The target is a reactive intermediate/imine deaminase from Pseudomonadota.

Target sequence: MNKLEALSSQSAAPAVGPYSQGIIAGDFLYVSGQLPSSHDGSPVPDGIGAQTRLVLHNIEAIAREAGCTLADLAKLTVFMTDLSKLESVNEAMASMLNKPYPARSTVQVTALPKSSQIEIDAVLKLADKGE

Starting minibinder sequence: MSREERIREGDYETGMNLLRYFKEKVAKNEEMAKLIEKIMEEFEKRGGEERDYEALIRLSGYEASSPEVYRRAIEEVLRELSQ

Co-folded model of the target and the binder:
């Protein structure tokens, strides 16, 4: 029984290509890379800190479709175009996340979609149904 | 704990973290910090309602704005939570 289940949220940017916002596989939810884009077309906020919080909020919107919260984050992968801004990303994450913090990788890339400064994908642990 | 209760508890905890961050790291003067304290009081009283949490997320988008713009955003959120 290796059936995958796709999830979507109207509160996150729609998938505009051959990918799902989220996929449940086994005990985990895999969330596609999120940009600091709003589902309603609002402008990207100024500053990478605010952008990071919006990205986390987009991940959160998708996670809620599986009954998860940011406390269920197991792994984050952070893509940035400029690693000198990492301290601001760390502050933004600390302002929204609680311990234990998720595992994390952070890398610098040449470019991201929509000329974004940051993109984050996530893996979450689904809540146990019983004990 | 139900799905809704877990989400509300998570929103409350994240909202309180954001408000501490706004007060300590973003407020430009004591007057702004006092306004944020009033928001904290209202948010605590209301217990992390989804619309209140969403208002805090919106407020976080003004972090890099001028002091005047940021102050107006704070006042708007306080008015929303005080209804």
């Amino acid at each position: 029984m290796n059936k995958l289940e796709a999830l979507s949220s109207q509160s996150a940017a729609p998938a505009v290509g051959p990918y799902s916002q989220g996929i449940i596989a086994g005990d985990f939810l895999y969330v596609s890379g999120q940009l600091p884009s709003s589902h309603d077309g609002s402008p990207v906020p100024d500053g990478i800190g605010a952008q990071t919080r919006l990205v986390l909020h987009n991940i959160e919107a998708i996670a809620r479709e599986a009954g998860c919260t940011l406390a269920d984050l197991a792994k984050l992968t952070v893509f940035m175009t400029d690693l000198s801004k990492l301290e601001s990303v760390n502050e933004a994450m600390a302002s929204m996340l609680n311990k234990p913090y998720p595992a994390r990788s952070t890398v610098q890339v040449t470019a991201l979609p929509k000329s974004s400064q940051i993109e984050i994908d996530a893996v979450l642990k689904l809540a146990d149904k019983g004990e | 704990m139900s799905r809704e209760e877990r989400i509300r508890e998570g929103d409350y905890e994240t909202g309180m973290n954001l408000l501490r961050y706004f007060k300590e790291k973003v407020a430009k003067n004591e007057e702004m910090a006092k306004l944020i304290e009033k928001i904290m009081e209202e948010f605590e009283k209301r217990g992390g309602e989804e619309r209140d949490y969403e208002a805090l997320i919106r407020l976080s988008g003004y972090e890099a704005s001028s002091p005047e713009v940021y102050r107006r955003a704070i006042e708007e959120v306080l008015r929303e939570l005080s209804q």

All structures and binding outcomes described here are predicted by computation, not measured in a laboratory.

## Candidate 1: position 64

With glutamate in place of the binder's Ala64, predicted affinity is essentially unchanged. This loop residue rests against target Asp46 as either alanine or glutamate, so the longer, charged side chain finds no new partner. The starting design remains the current lead.

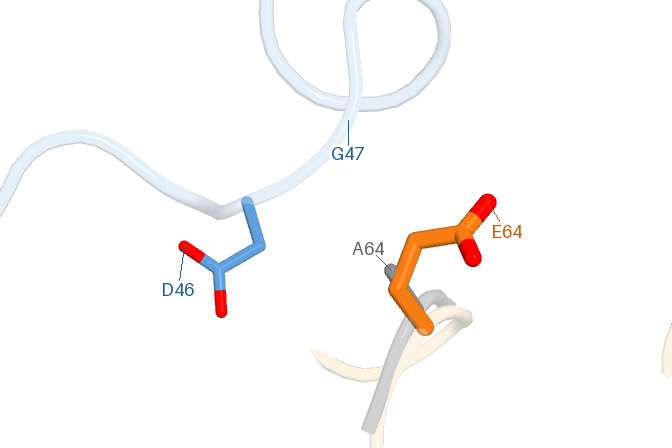
Glutamate in place of Ala64 near target Asp46 and Gly47, with the old side chain in gray, the new one in orange and target residues in blue. Here and below, any dashes link polar atoms that lie close in one sampled model; some don't hold up in repeat predictions, and the text doesn't count them.

## Candidate 2: position 21

Threonine in place of Tyr21 makes the design far less likely to bind, by the model. The tyrosine extends from the binder's first helix to lie against target Ser95, whereas the candidate cannot be placed reliably on the target. A short, branched side chain probably lacks the ring's reach and surface. Tyr21 stays.

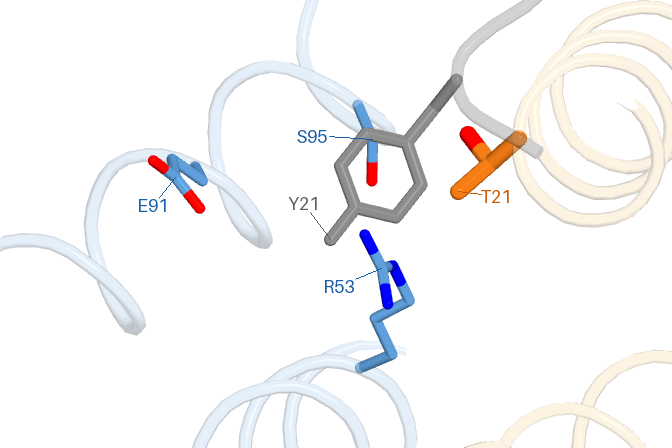
Threonine in place of Tyr21, shown with target Arg53, Glu91 and Ser95.

## Candidate 3: positions 17, 53 and 60

This candidate has serine in place of Asn17, isoleucine in place of Tyr53 and threonine in place of Ser60. Predicted affinity falls.

Hydrogen bonds from binder Asn17 to target Asn98 and from binder Tyr53 to target Glu60 disappear, and binder Thr14, Leu18 and Ala64 lose some packing. New contacts, including the isoleucine against target His57 and the threonine against target Ala50, do not compensate. The lost hydrogen bonds may matter, but no single replacement can be blamed. None is kept.

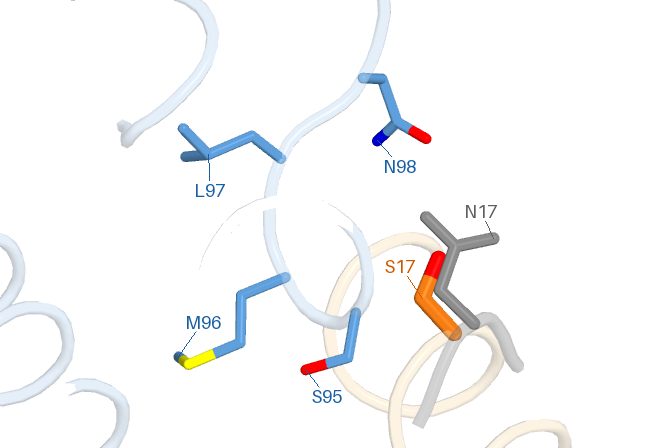
Serine in place of Asn17, beside target Ser95, Met96, Leu97 and Asn98.

## Candidate 4: position 63

The modelled interaction gets much weaker with leucine in place of Glu63. In the current lead, this loop glutamate forms a salt bridge with target Arg53; with leucine, no dependable binding arrangement emerges. A hydrocarbon side chain cannot pair with arginine's positive charge, which suggests that the bridge helps anchor the binder. Glu63 is retained.

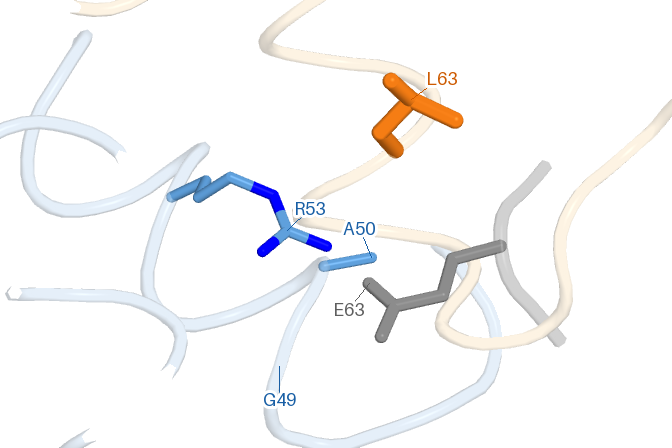
Leucine in place of Glu63, overlaid on the current lead's pose near target Gly49, Ala50 and Arg53.

## Candidate 5: positions 6, 7 and 18

The first helix receives threonine in place of Arg6, glutamine in place of Ile7 and serine in place of Leu18. Predicted affinity decreases sharply.

In the current lead, Arg6 pairs with target Asp72 and hydrogen-bonds to the backbone of target Gly67. Binder Ile7 leans on target Arg64, and binder Leu18 covers target Ser95 and Met96. The candidate's position on the target is uncertain. Losing a charge and hydrophobic surface together is a plausible cause, and the set is dropped.

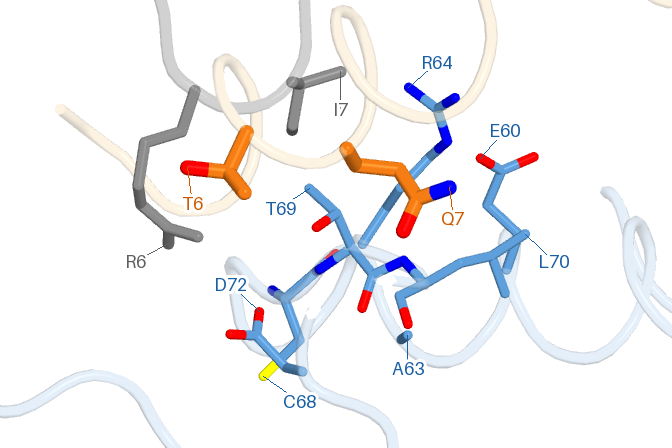
Glutamine in place of Ile7 and threonine in place of Arg6, overlaid on the current lead's pose near target Arg64, Thr69 and Asp72.

## Candidate 6: position 21

With glutamate in place of Tyr21, the candidate is expected to be a far weaker binder. The ring that meets target Ser95 is gone, and the model finds no convincing bound arrangement. Since both threonine and the longer glutamate fare badly, the site appears to favor a broad aromatic surface over a smaller polar group. The current lead stands.

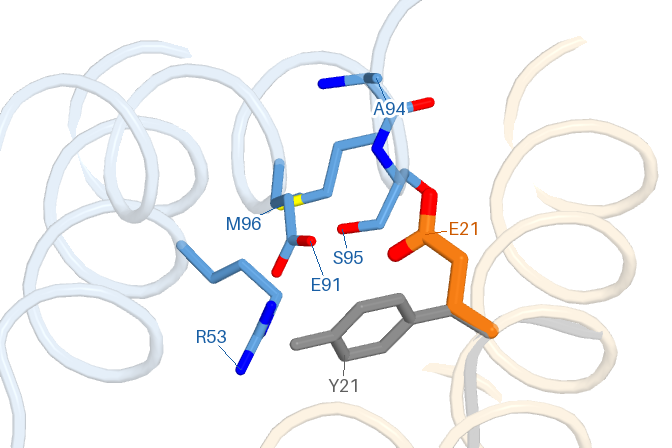
Glutamate in place of Tyr21, superimposed on the current lead's pose with target Arg53, Glu91 and Ser95.

## Candidate 7: position 61

Predicted affinity rises with leucine in place of Gly61. Lacking a side chain, this glycine in the binder's third helix only grazes target Pro45 and Ala50. Leucine sits against both, and binder Tyr21 gains contact with target Glu91. The likely benefit is that leucine fills a gap over a nonpolar patch. This candidate becomes the current lead.

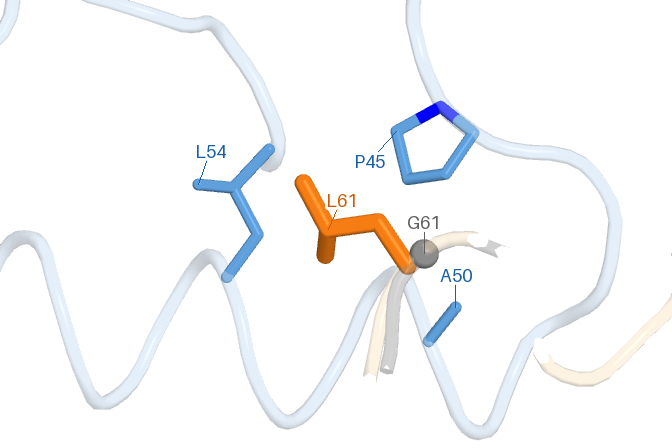
Leucine in place of Gly61, with target Pro45, Ala50 and Leu54.

## Candidate 8: position 14

Methionine in place of Thr14 makes the modelled interaction far weaker. Threonine touches target Met96 and hydrogen-bonds to its backbone. Methionine still meets that residue and also reaches target Leu70, but has no hydroxyl for the bond. One helical turn away, binder Leu18 loses its backbone hydrogen bond to target Ser95 and its packing against target Ser95 and Met96. The longer side chain may wedge the surfaces apart, and it is not kept.

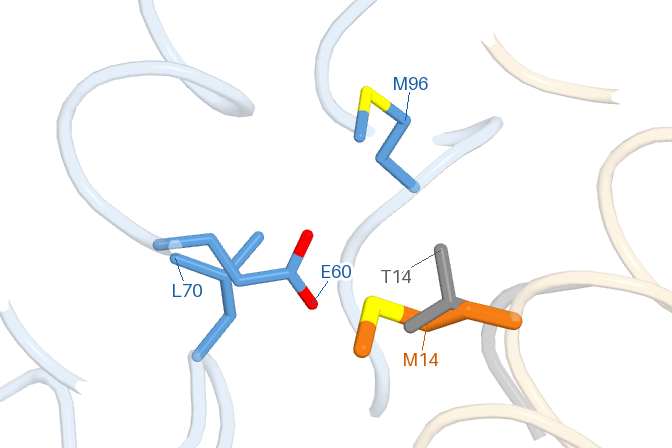
Methionine in place of Thr14, among target Glu60, Leu70 and Met96.

## Candidate 9: positions 3, 7 and 14

Asparagine in place of Arg3, tyrosine in place of Ile7 and methionine in place of Thr14 give a candidate that is much less likely to bind, by the model.

Binder Arg3 had hydrogen-bonded to the backbone of target Arg64 and Glu65, while binder Ile7 and Thr14 touched target Arg64 and Met96, respectively. The new contacts are too uncertain to describe. Methionine is already damaging alone, so the result says little about the other replacements. All are discarded.

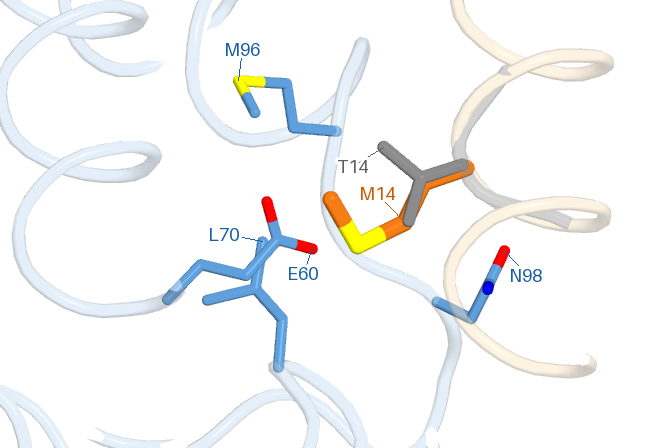
Methionine in place of Thr14, overlaid on the current lead's pose with target Glu60, Leu70, Met96 and Asn98.

## Candidate 10: positions 3, 10 and 11

Here the binder carries lysine in place of Arg3, serine in place of Gly10 and leucine in place of Asp11. Predicted affinity stays about level.

Lysine gives up arginine's hydrogen bonds to the target backbone, while serine adds one to target Thr69. Leucine removes a negative charge near target Glu60 but also the salt bridge to target Arg64, which pairs with binder Glu50 instead. Gains and losses may cancel, and the current lead is unchanged.

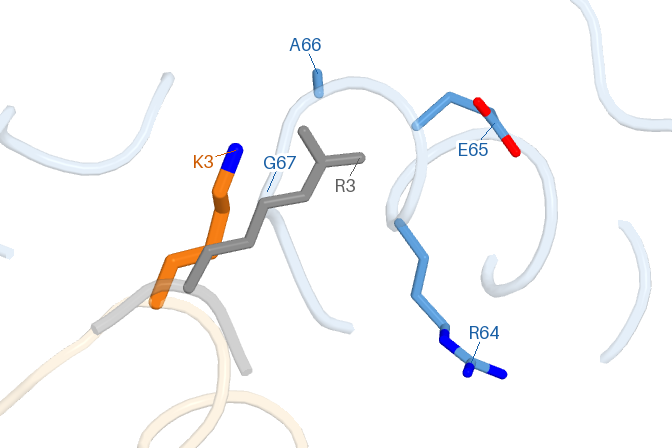
Lysine in place of Arg3, next to target Arg64, Glu65, Ala66 and Gly67.

## Candidate 11: positions 6, 54 and 57

With leucine in place of Arg6, asparagine in place of Glu54 and serine in place of Ile57, predicted affinity falls steeply. In the current lead, Arg6 forms a salt bridge with target Asp72, and target His57 is held by a hydrogen bond with binder Glu54 and by contact with binder Ile57. The candidate has no well-defined placement, perhaps because separate parts of the interface are disturbed at once. It is set aside.

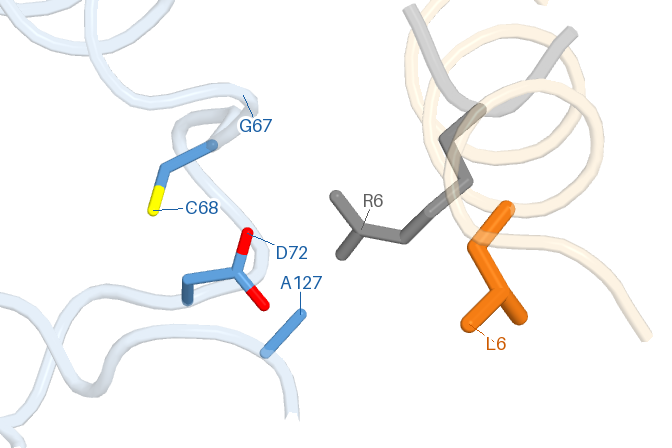
Leucine in place of Arg6, with target Gly67, Cys68, Asp72 and Ala127.

## Candidate 12: positions 7, 64 and 65

This candidate combines leucine in place of Ile7, glutamate in place of Ala64 and lysine in place of Ser65. It is expected to be a stronger binder.

Leucine keeps the contact with target Arg64 and extends to target Gly67. In the binder's loop, glutamate lies against target Gly47, and lysine forms a salt bridge with target Asp46, where serine had no consistent partner. Binder Glu50 also pairs with target Arg64, although binder Thr14 loses its hydrogen bond to target Met96.

The glutamate alone made little difference earlier, so the lysine and leucine are likelier contributors, though neither is tested separately. All three pass into the current lead.

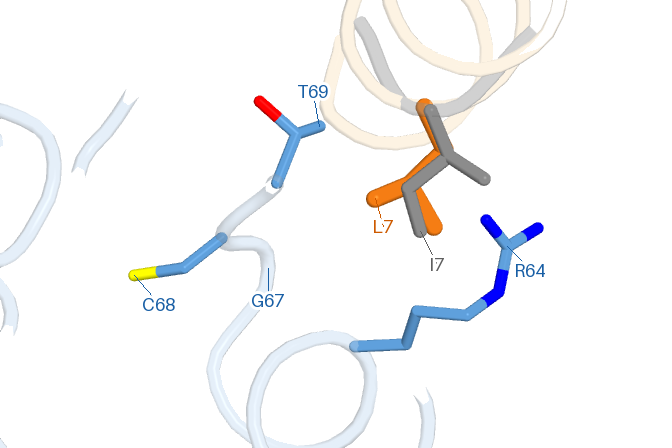
Leucine in place of Ile7, alongside target Arg64, Gly67, Cys68 and Thr69.

## Candidate 13: position 57

Predicted affinity decreases with leucine in place of the binder's Ile57. Both isomers rest against target His57 from the third helix, and leucine also touches target Met96. The contacts do not explain the decline. Isoleucine is kept.

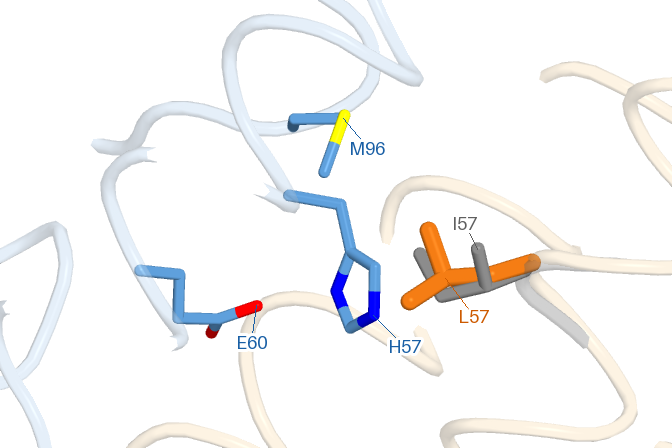
Leucine in place of binder Ile57, with target His57, Glu60 and Met96.

## Candidate 14: position 57

Methionine in place of Ile57 leaves the modelled interaction about as strong as before. The flexible side chain keeps contact with target His57 and spreads to target Arg53 and Met96, while the backbone of binder Ser60 gains a hydrogen bond to that arginine. The wider contact brings no clear benefit, so the current lead retains isoleucine.

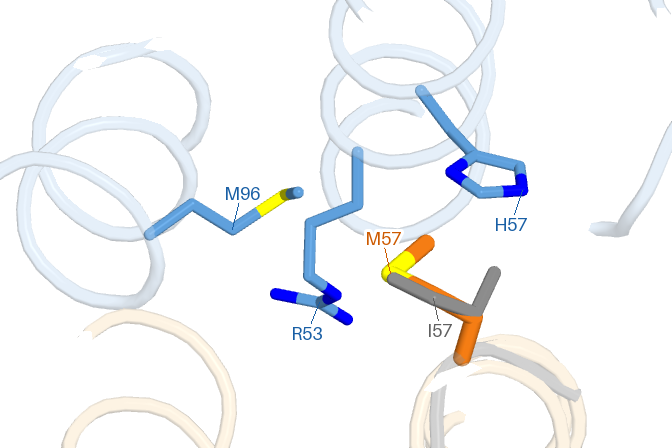
Methionine in place of binder Ile57, near target Arg53, His57 and Met96.

## Candidate 15: position 57

With alanine in place of Ile57, the design is expected to be a weaker binder. Alanine still touches target His57, but the histidine's hydrogen bond shifts from binder Glu54 to binder Ser60, whose backbone also bonds to target Arg53. A methyl group may cover the histidine too sparsely, although leucine's result shows that size is not the whole explanation. The replacement is not adopted.

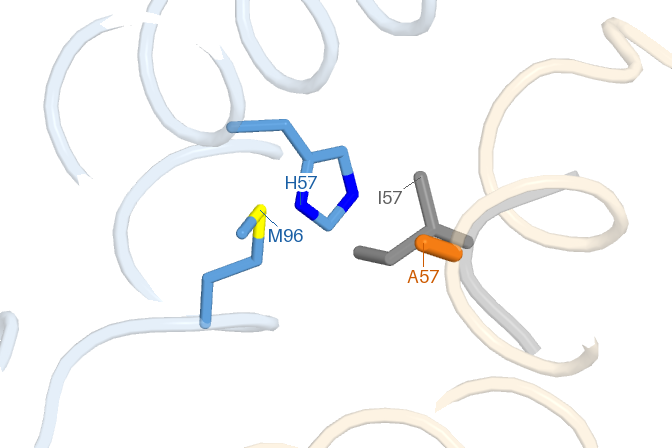
Alanine in place of binder Ile57, beside target His57 and Met96.

## Candidate 16: position 11

Predicted affinity increases with asparagine in place of Asp11. The aspartate, in the first helix, forms a salt bridge with target Arg64 but lies close to the negative charge of target Glu60. Neutral asparagine holds the arginine through a hydrogen bond, and the backbone of binder Ser60 gains one to target Arg53.

The benefit probably comes from easing repulsion while keeping a polar contact. Leucine, tried here alongside other replacements, also removed the charge but hardly engaged the arginine. The asparagine joins the current lead.

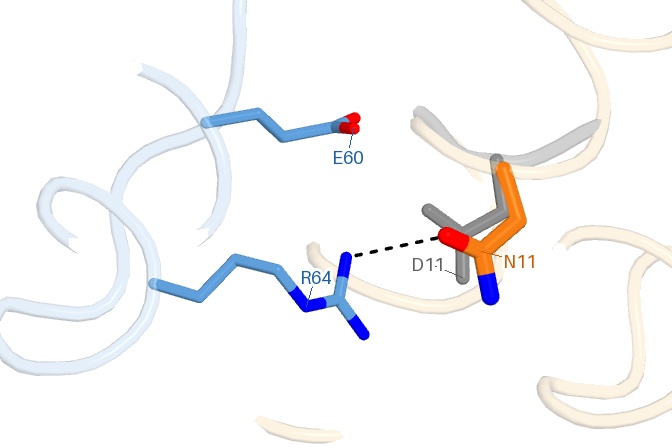
Asparagine in place of Asp11, with target Glu60 and Arg64.

## Candidate 17: positions 25, 60 and 61

The replacements are serine in place of Lys25, aspartate in place of Ser60 and alanine in place of Leu61. The modelled interaction gets weaker.

The lysine had only brushed target Glu91, and serine finds no lasting partner. Aspartate forms a salt bridge with target Arg53, which binder Tyr21 now also engages. However, alanine loses leucine's contacts with target Pro45, Ala50 and Leu54, and binder Asn17 and Leu18 lose contacts around target Ala94 and Ser95. Uncovering the nonpolar patch is a plausible cause, consistent with candidate 7, but is not isolated here. The current lead stays.

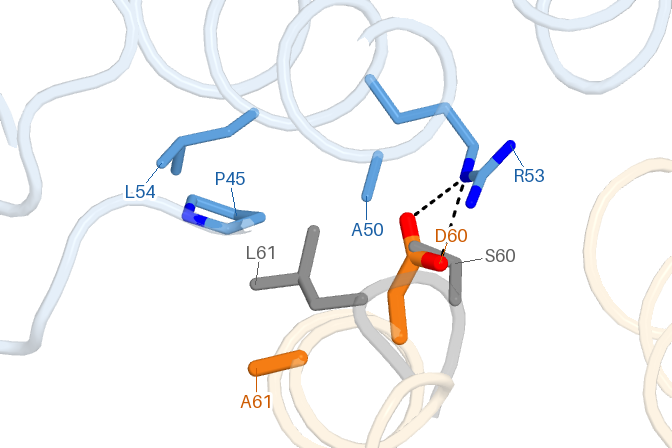
Aspartate in place of Ser60 and alanine in place of Leu61, with target Pro45, Ala50, Arg53 and Leu54.

## The final design and what the target favors

Candidate 16 is the best design overall, with a predicted affinity far above that of the start and a confidently modelled interface. It carries leucine in place of Ile7, asparagine in place of Asp11, leucine in place of Gly61, glutamate in place of Ala64 and lysine in place of Ser65.

Final sequence: MSREERLREGNYETGMNLLRYFKEKVAKNEEMAKLIEKIMEEFEKRGGEERDYEALIRLSLYEEKSPEVYRRAIEEVLRELSQ

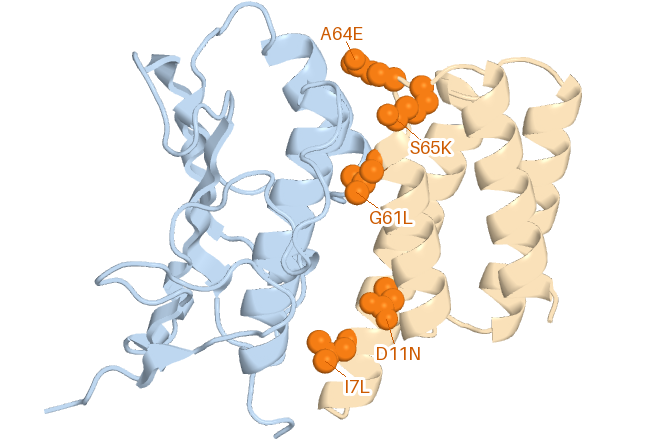
The whole final complex, with the target in pale blue, the binder in pale orange and side chains that differ from the start as orange spheres.

Along the binder's first helix, the predictions favor a close fit to target Ser95 and Met96, with a compact threonine at position 14 and an aromatic ring at 21. Binder Asn17 and Leu18 complete this surface, though they are changed only in combinations. Position 11 is best served by a neutral hydrogen-bonding group that engages target Arg64 without repelling target Glu60. Nearby, binder Arg3 and Arg6 bond to the target backbone, and binder Leu7 covers target Arg64 and Gly67.

In the third helix and the following loop, the predictions favor a sizeable hydrophobic residue at 61 over target Pro45, Ala50 and Leu54, and isoleucine or methionine at 57 against target His57. Binder Tyr53 and Glu54 supply hydrogen bonds to target Glu60 and His57. An acidic residue at 63 suits target Arg53, and a basic one at 65 probably suits target Asp46.

The predictions argue against threonine or glutamate at binder position 21, methionine at 14, leucine or alanine at 57, leucine at 63 and a very small residue at 61. They do not reward extra contacts as such, but favor replacements that cover exposed nonpolar surface or improve the local charge match while leaving the main anchors in place.